Client: How does a nanobody grip a surface where acidic side chains, greasy patches and bare backbone lie side by side? That is the problem on this DUF1493 family protein from an unclassified Duganella.

Consultant: It has to cover the nonpolar parts while replacing the hydrogen bonds that the polar groups lose when water leaves. Every structure and binding effect here is a model prediction, so experiments could disagree.

Client: The target, possibly one domain of the protein, is: MKNYIWNELENFVRKEVGVFPAKILKRDTSLEDDLDVTGDDSDIFMEKFFGHFQVNVGDFDIDRYFSGEGGGLLGMLTKAILLKNAGKPNKIPLTLGMLEKAIVLKIWDTKQIESGI

The starting nanobody is: QVQLVESGGGLVQAGGSLRLSCAASGNLSSLGNVGWYRQTPGSQRELVATIYVRNGKFAGNTNYVDSVKGRFTISGDNAKNTVYLQMSSLKPEDTAVYYCNLRQLTGPFLRGEDYWGQGTQVTVSS

In silico complex, binder last:
């Protein structure tokens, strides 16, 4: 049986991100680290994702997965300095496998989505 | 910026029904959800049911905690900007304060904002 949801997700990601045809997309491919989805692009991507796949936003917290902007350039610099001095928290990579789980669940449920496969 | 007014709680015998209402004042964002949560003393709030908000309207994608599936129905009335929780086949373990929550992903970087109602008591006698 074909993995219909994965194929639809892969097509969406290639279209929205502009992925080179030769790049292989896997479930462990990260939006930010591997596909350079950052800043305003992460807002646009996630908004289109929720709309296209009709996934209830649930408890989605963009700051958990993407580098944030806090109060413009000055706020970003201040936040970066504070995080460096306090020990930088690790962002959780948002992977294509997590997006696939959200489509299957029809809701972004952080506990279920971040649980191991 | 958004206010939530809950109504419809009360005392009911086991097996009975109640309908909770949550009227939202103000405009809903392009992305979010409305959820009903419940809380008993000494416990954290538990999600009961949620409905998806898209383009400022209730979009019909609903989700439920397993313990209420088949007994509770969440729905929205876009004309009244109101969400309902129809509760049927009520059990004593459904006794709790029920809270309406609006979660909106707004502004730059899709920041989540939560708005809470004051809560409405539901008591199910055995």
């Amino acid at each position: 049986m074909k993995n219909y949801i994965w194929n639809e997700l892969e097509n969406f990601v290639r279209k929205e991100v502009g992925v080179f045809p030769a790049k292989i997309l896997k479930r462990d491919t990260s939006l930010e680290d591997d596909l350079d989805v950052t800043g305003d692009d992460s807002d646009i991507f996630m908004e289109k994702f929720f709309g296209h796949f009709q996934v209830n936003v649930g408890d989605f917290d963009i700051d958990r997965y993407f580098s944030g902007e806090g109060g413009g350039l000055l706020g970003m610099l201040t936040k970066a300095i504070l995080l460096k001095n306090a020990g930088k928290p690790n962002k959780i990579p948002l992977t294509l496998g997590m997006l696939e789980k959200a489509i299957v669940l029809k809701i972004w449920d952080t506990k279920q989505i971040e649980s191991g496969i | 910026q958004v206010q939530l007014v809950e109504s419809g709680g009360g005392l009911v015998q086991a097996g009975g029904s109640l309908r909770l209402s949550c009227a939202a004042s103000g405009n809903l964002s392009s992305l979010g959800n409305v959820g009903w949560y419940r809380q008993t003393p000494g416990s954290q709030r538990e999600l009961v049911a949620t409905i998806y908000v898209r383009n400022g309207k209730f979009a019909g994608n609903t989700n439920y905690v397993d313990s209420v599936k088949g007994r509770f129905t969440i729905s929205g009335d876009n004309a009244k900007n109101t969400v309902y929780l129809q509760m049927s086949s009520l059990k004593p373990e459904d006794t709790a304060v029920y809270y309406c929550n609006l979660r909106q992903l707004t502004g730059p970087f899709l920041r989540g904002e939560d708005y809470w109602g004051q809560g409405t008591q539901v008591t199910v006698s055995s």

Consultant: Numbering runs sequentially along each chain, with no antibody scheme. The binder's CDR1 and CDR2 meet the target's helix around F50 and the loop after it, while CDR3 reaches further along that loop and across to the target's D43. Each candidate is compared with the parent, meaning the best design so far.

Client: In the model, does the binder mutation G107P tighten or loosen the complex?

Consultant: It tightens the predicted complex and becomes the parent. Neither glycine nor proline makes a steady target contact at this CDR3 position, though the binder's framework N61 gains a hydrogen bond to the backbone of target K106. Proline restricts backbone motion, so it may help hold the loop in a useful shape.

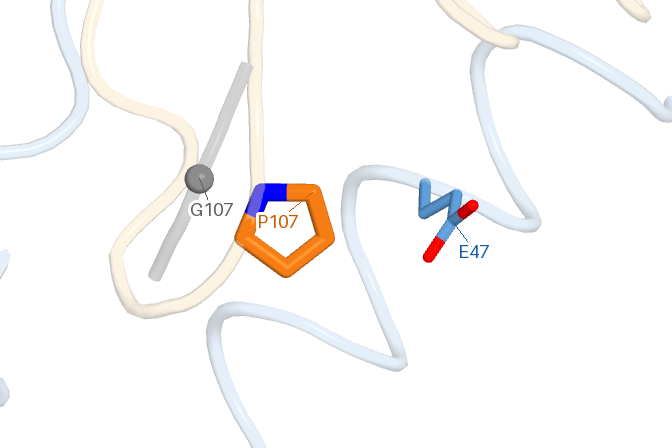
G107P near target E47, with the old side chain in gray, the new one in orange and target residues in blue. These views use one predicted model apiece and draw its polar contacts as dashes; some don't hold up in repeat predictions, and the text doesn't count them.

Client: I only have budget for mutations predicted to improve binding. Does P108Y qualify?

Consultant: It doesn't; predicted binding falls sharply. The CDR3 proline only grazes target D43, yet with tyrosine the model finds no reliable way to dock the binder. The proline probably matters for loop shape, or the larger ring may not fit.

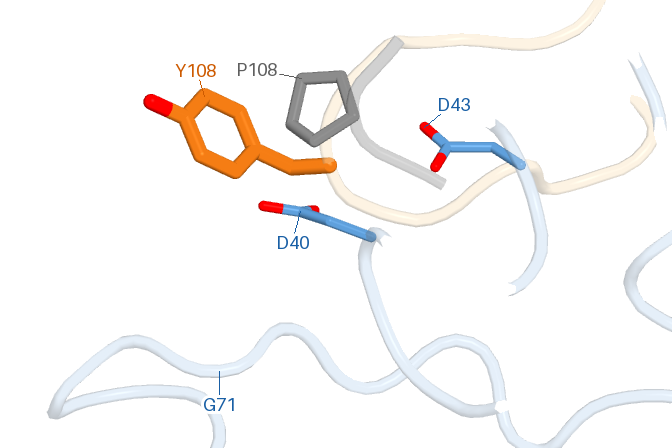
P108Y with target D40, D43 and G71.

Client: Evaluate R54Y: better binder, worse binder or equivalent?

Consultant: A better binder in the prediction, and it joins G107P in the parent. The CDR2 arginine rests on target G51 and hydrogen bonds to its backbone. Tyrosine gives up that bond but keeps the packing. Glycine leaves a flat patch on a helix, and a rigid ring plausibly covers it at less cost than a flexible, charged chain.

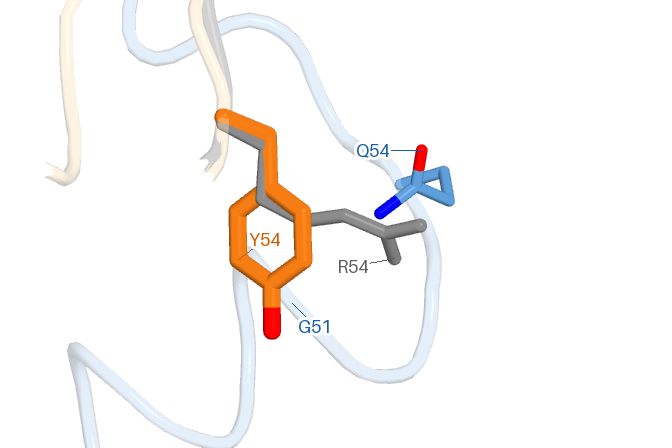
R54Y with target G51 and Q54.

Client: So if I introduce Y54K, does predicted binding go down?

Consultant: Yes, steeply, and tyrosine stays. The parent's ring lies on target G51, whereas the lysine candidate has no dependable pose. Arginine does dock here, so positive charge alone is an unlikely explanation. Lysine may lack the flat face that arginine and tyrosine both offer.

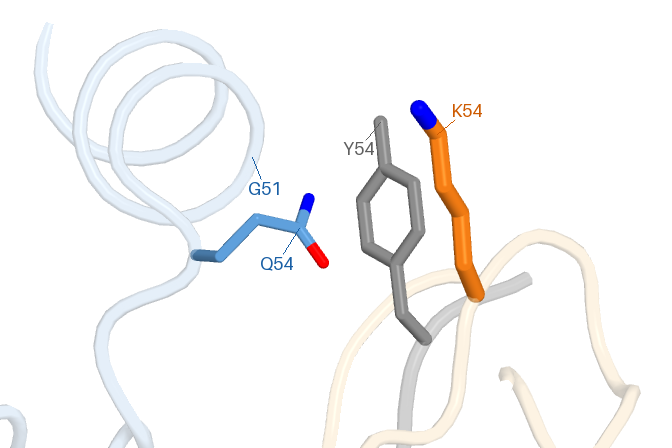
Y54K with target G51 and Q54.

Client: Would F109Y bind any differently from the parent?

Consultant: Essentially no differently in the model, so phenylalanine stays. Both residues hydrogen bond to target D43 through their own backbone and lie against target D43 and G68. Tyrosine adds contact with target G70 and a hydrogen bond to the backbone of target G68. That bond may only repay the cost of taking the hydroxyl out of water.

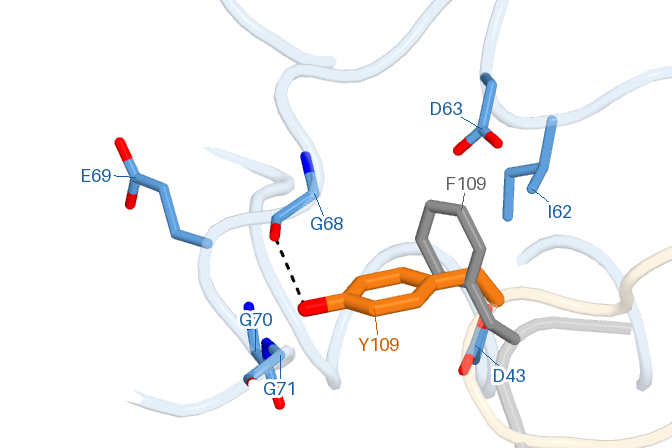
F109Y with target D43, I62, D63 and G68 through G71.

Client: Tell me if R103N compromises binding.

Consultant: Yes, predicted binding is badly compromised. The CDR3 arginine hydrogen bonds to the backbone of target G58 and F60 and lies along target D59. With asparagine, no trustworthy pose emerges. Arginine offers reach, several hydrogen bond donors and a positive charge beside an acidic loop, and a short neutral amide probably cannot replace that combination.

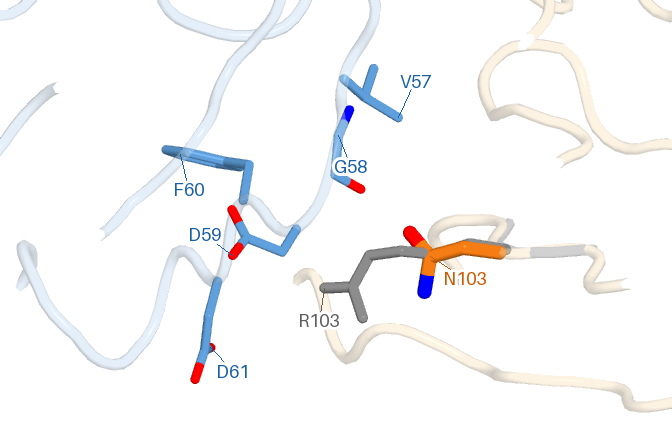
R103N laid onto the parent's pose, with target V57 through D61.

Client: Does L31D tighten or loosen the modelled complex?

Consultant: It loosens it greatly, so leucine stays. This CDR1 leucine nestles against target E47, F50 and V57, and the aspartate candidate fails to settle into a convincing pose. The likely trouble is twofold: nonpolar cover for the target's F50 and V57 disappears, and a negative charge arrives beside its E47.

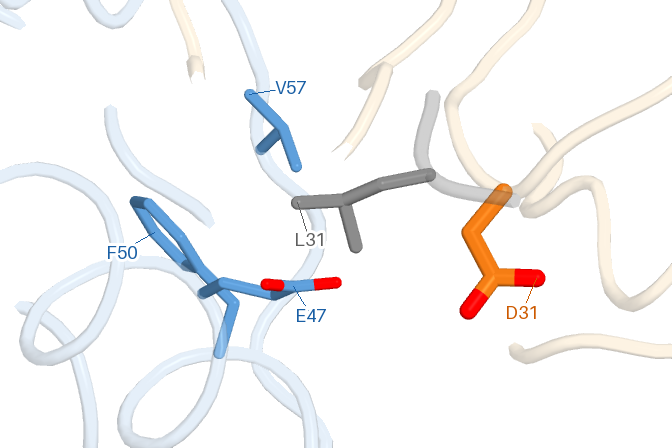
L31D with target E47, F50 and V57.

Client: Does V34M earn a place in my budget?

Consultant: It doesn't; predicted binding is flat, and the parent keeps valine. Neither side chain at this CDR1 position touches the target steadily, so the longer methionine adds nothing visible to the interface.

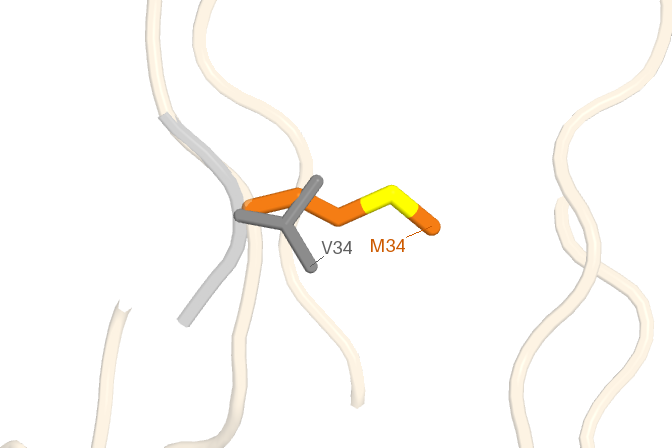
V34M, with no target residue close enough to be drawn.

Client: Is G32W better, worse or equivalent?

Consultant: A far worse binder by prediction. The CDR1 glycine just brushes target V57, and tryptophan leaves the model without a credible complex. The position lies between the binder's L31 and N33, both of which press on target V57. I infer that the loop needs either glycine's small size or its unusual backbone angles.

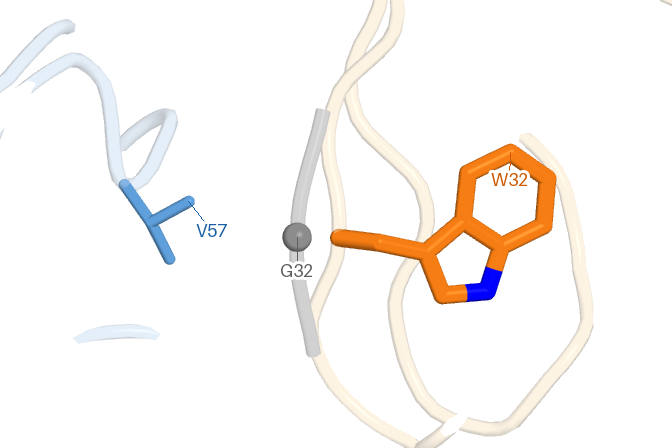
G32W with target V57.

Client: If I introduce Y54T, does binding go down?

Consultant: Yes, it drops in the prediction, so tyrosine is retained. Threonine makes no steady target contact, where the ring covers target G51. It is probably too short to reach, which fits a preference for a long, flat side chain here.

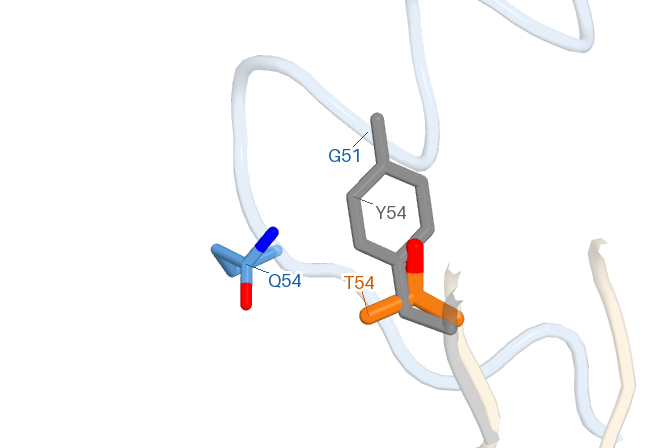
Y54T with target G51 and Q54.

Client: Would G32Y bind any differently from the parent?

Consultant: Yes, far more weakly in the model. Like glycine, tyrosine hardly meets target V57, but its neighbours shift. The binder's L31 loses contact with target F50, while the binder's Y52 gains packing on target F50 and V57, and its R103 gains a hydrogen bond to the backbone of target D59. These gains do not rescue the candidate. Together with tryptophan, this suggests that bulk here disturbs how CDR1 sits.

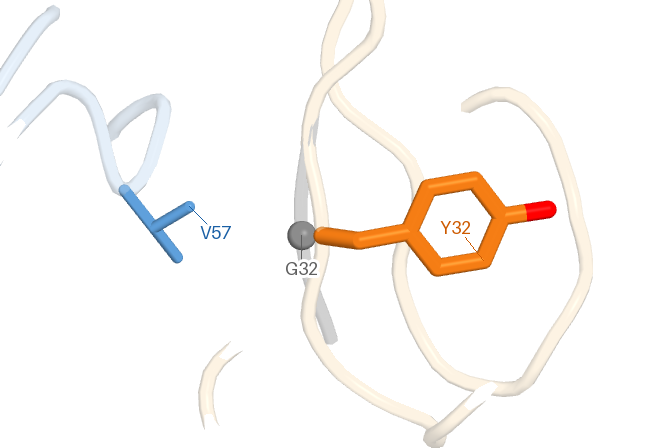
G32Y with target V57.

Client: Tell me whether S29G compromises binding.

Consultant: It doesn't; it strengthens predicted binding, and the parent now carries it along with G107P and R54Y. Neither residue at this CDR1 position has a steady target contact, so contacts don't explain the gain. Glycine might let the loop adopt a more comfortable turn.

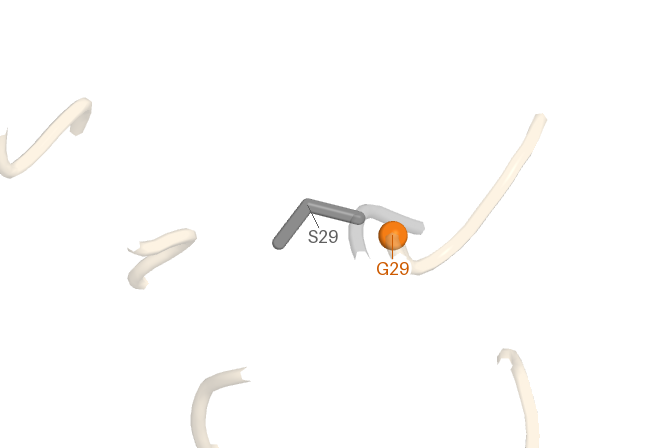
S29G, with no target residue near enough to be drawn.

Client: Does Y52F tighten or loosen the computed complex?

Consultant: Neither; the modelled complex is about as stable, and tyrosine stays. This CDR2 residue lies across target Q54, V55 and N56 and hydrogen bonds to the backbone of target F50. Phenylalanine loses that bond, keeps the packing and also leans on target F50. The ring appears to matter more than the hydroxyl.

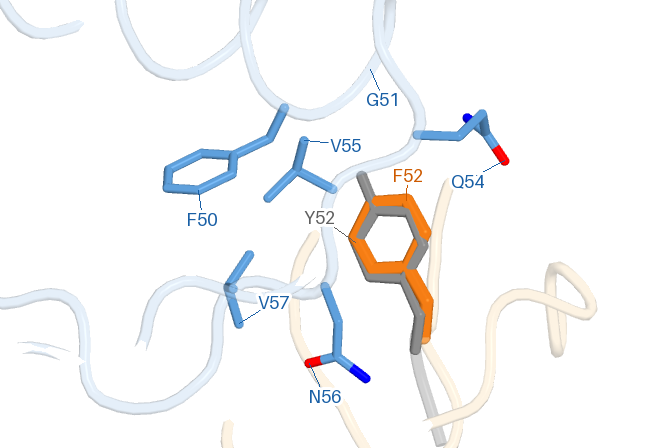
Y52F with target F50, G51 and Q54 through V57.

Client: On the same budget, does I51R qualify?

Consultant: It doesn't; predicted binding goes down a long way. Isoleucine and arginine both only skim target N56, so the contacts offer no explanation. This CDR2 position usually points into a nanobody's core, where a charge could unsettle the strand that carries the binder's Y52.

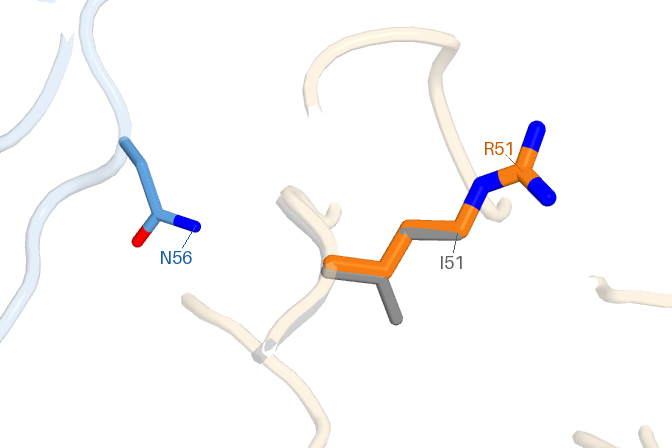
I51R with target N56.

Client: Evaluate F109H: better, worse or equivalent?

Consultant: Equivalent in the prediction, so the parent is unchanged. Histidine no longer packs against target D43, but its backbone still hydrogen bonds to it. All three rings at this position preserve that bond and fare alike, which suggests the main chain does the important work.

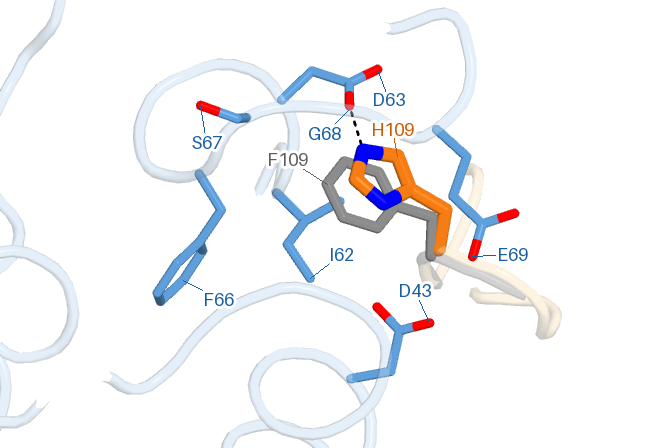
F109H with target D43, I62, D63 and F66 through E69.

Client: If I introduce V34M into the present parent, does binding go down?

Consultant: Yes, predicted binding drops, and valine stays. Again neither residue contacts the target steadily. The mutation is neutral before S29G and harmful after it, so the two CDR1 positions might interact through loop shape, or the difference might reflect variability in the predictions.

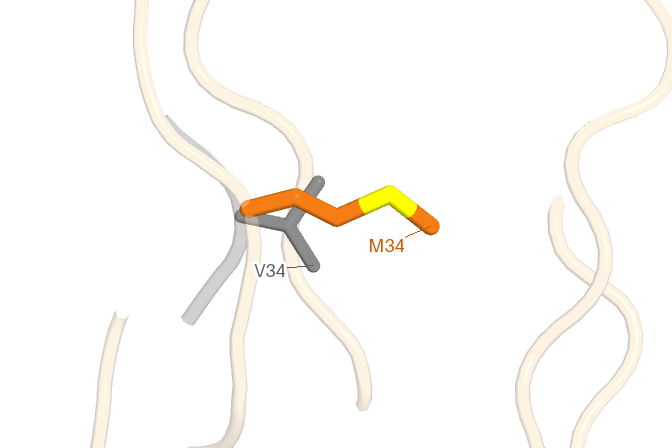
V34M in the parent carrying S29G, with no target residue close enough to be drawn.

Client: Would Y52K bind any differently from the parent?

Consultant: Yes, it is expected to bind much more weakly. Tyrosine spans target Q54, V55 and N56 and bonds to the backbone of target F50, while lysine yields no reliable docking. A thin, charged chain probably cannot supply the broad surface that either aromatic ring does.

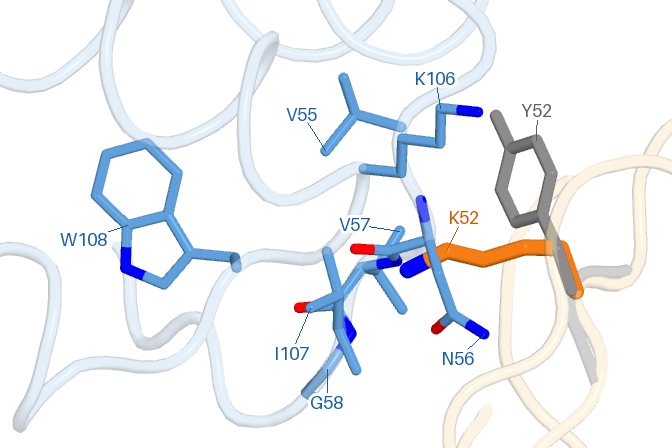
Y52K laid onto the parent's pose, with target V55 through G58 and K106 through W108.

Client: Tell me if Y52N compromises binding.

Consultant: Yes, severely in the model, so tyrosine remains. Asparagine touches only target N56, losing the packing on target Q54 and V55 and the bond to the backbone of target F50. Since phenylalanine manages without that bond, the lost coverage is the likelier cause.

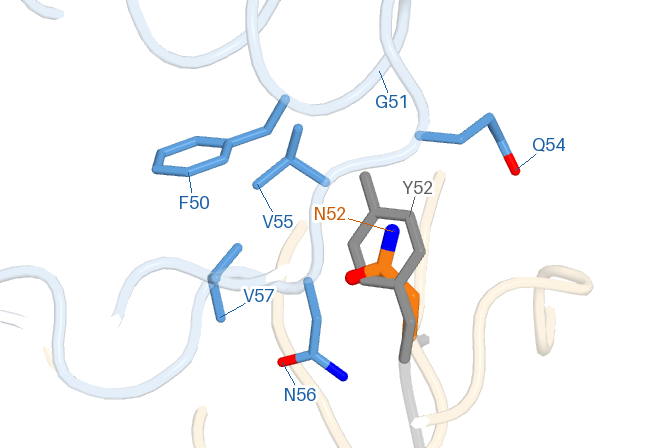
Y52N with target F50, G51 and Q54 through V57.

Client: Which design is best overall?

Consultant: The one carrying S29G, R54Y and G107P, which is predicted to bind far better than the start, with moderate confidence in its interface. Its sequence is: QVQLVESGGGLVQAGGSLRLSCAASGNLGSLGNVGWYRQTPGSQRELVATIYVYNGKFAGNTNYVDSVKGRFTISGDNAKNTVYLQMSSLKPEDTAVYYCNLRQLTPPFLRGEDYWGQGTQVTVSS

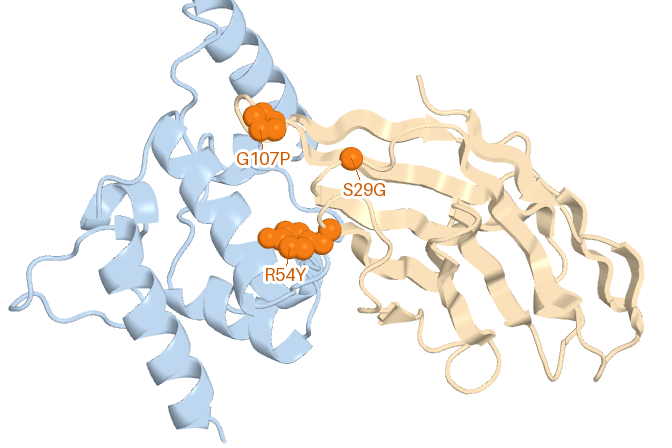
The final complex, with the target in pale blue, the binder in pale orange and the side chains that differ from the start as orange spheres.

Client: What does this target want from a binder?

Consultant: The predictions favor a nonpolar side chain at binder position 31, like leucine against target F50 and V57, and an aromatic ring at 52 across target Q54 to N56, with the hydroxyl optional. They favor tyrosine at 54 over target G51, and arginine at 103 to reach the backbone of target G58 and F60.

Target D43 is held by the backbone of binder residues 109 and 110, with several rings tolerated at 109. The binder's L110 also packs on target M46, E47 and I62, and its N33, T50 and N61 hydrogen bond to target N56, though no candidate tests those residues.

Positions with little or no contact matter too, probably through shape: the predictions favor glycine at binder positions 29 and 32, proline at 107 and 108, valine at 34 and isoleucine at 51. They disfavor an acid at 31, bulky rings at 32 or 108, arginine at 51, and lysine or a short polar side chain at 52 or 54. They also argue against trading the reach and charge of the binder's R103 for a small amide.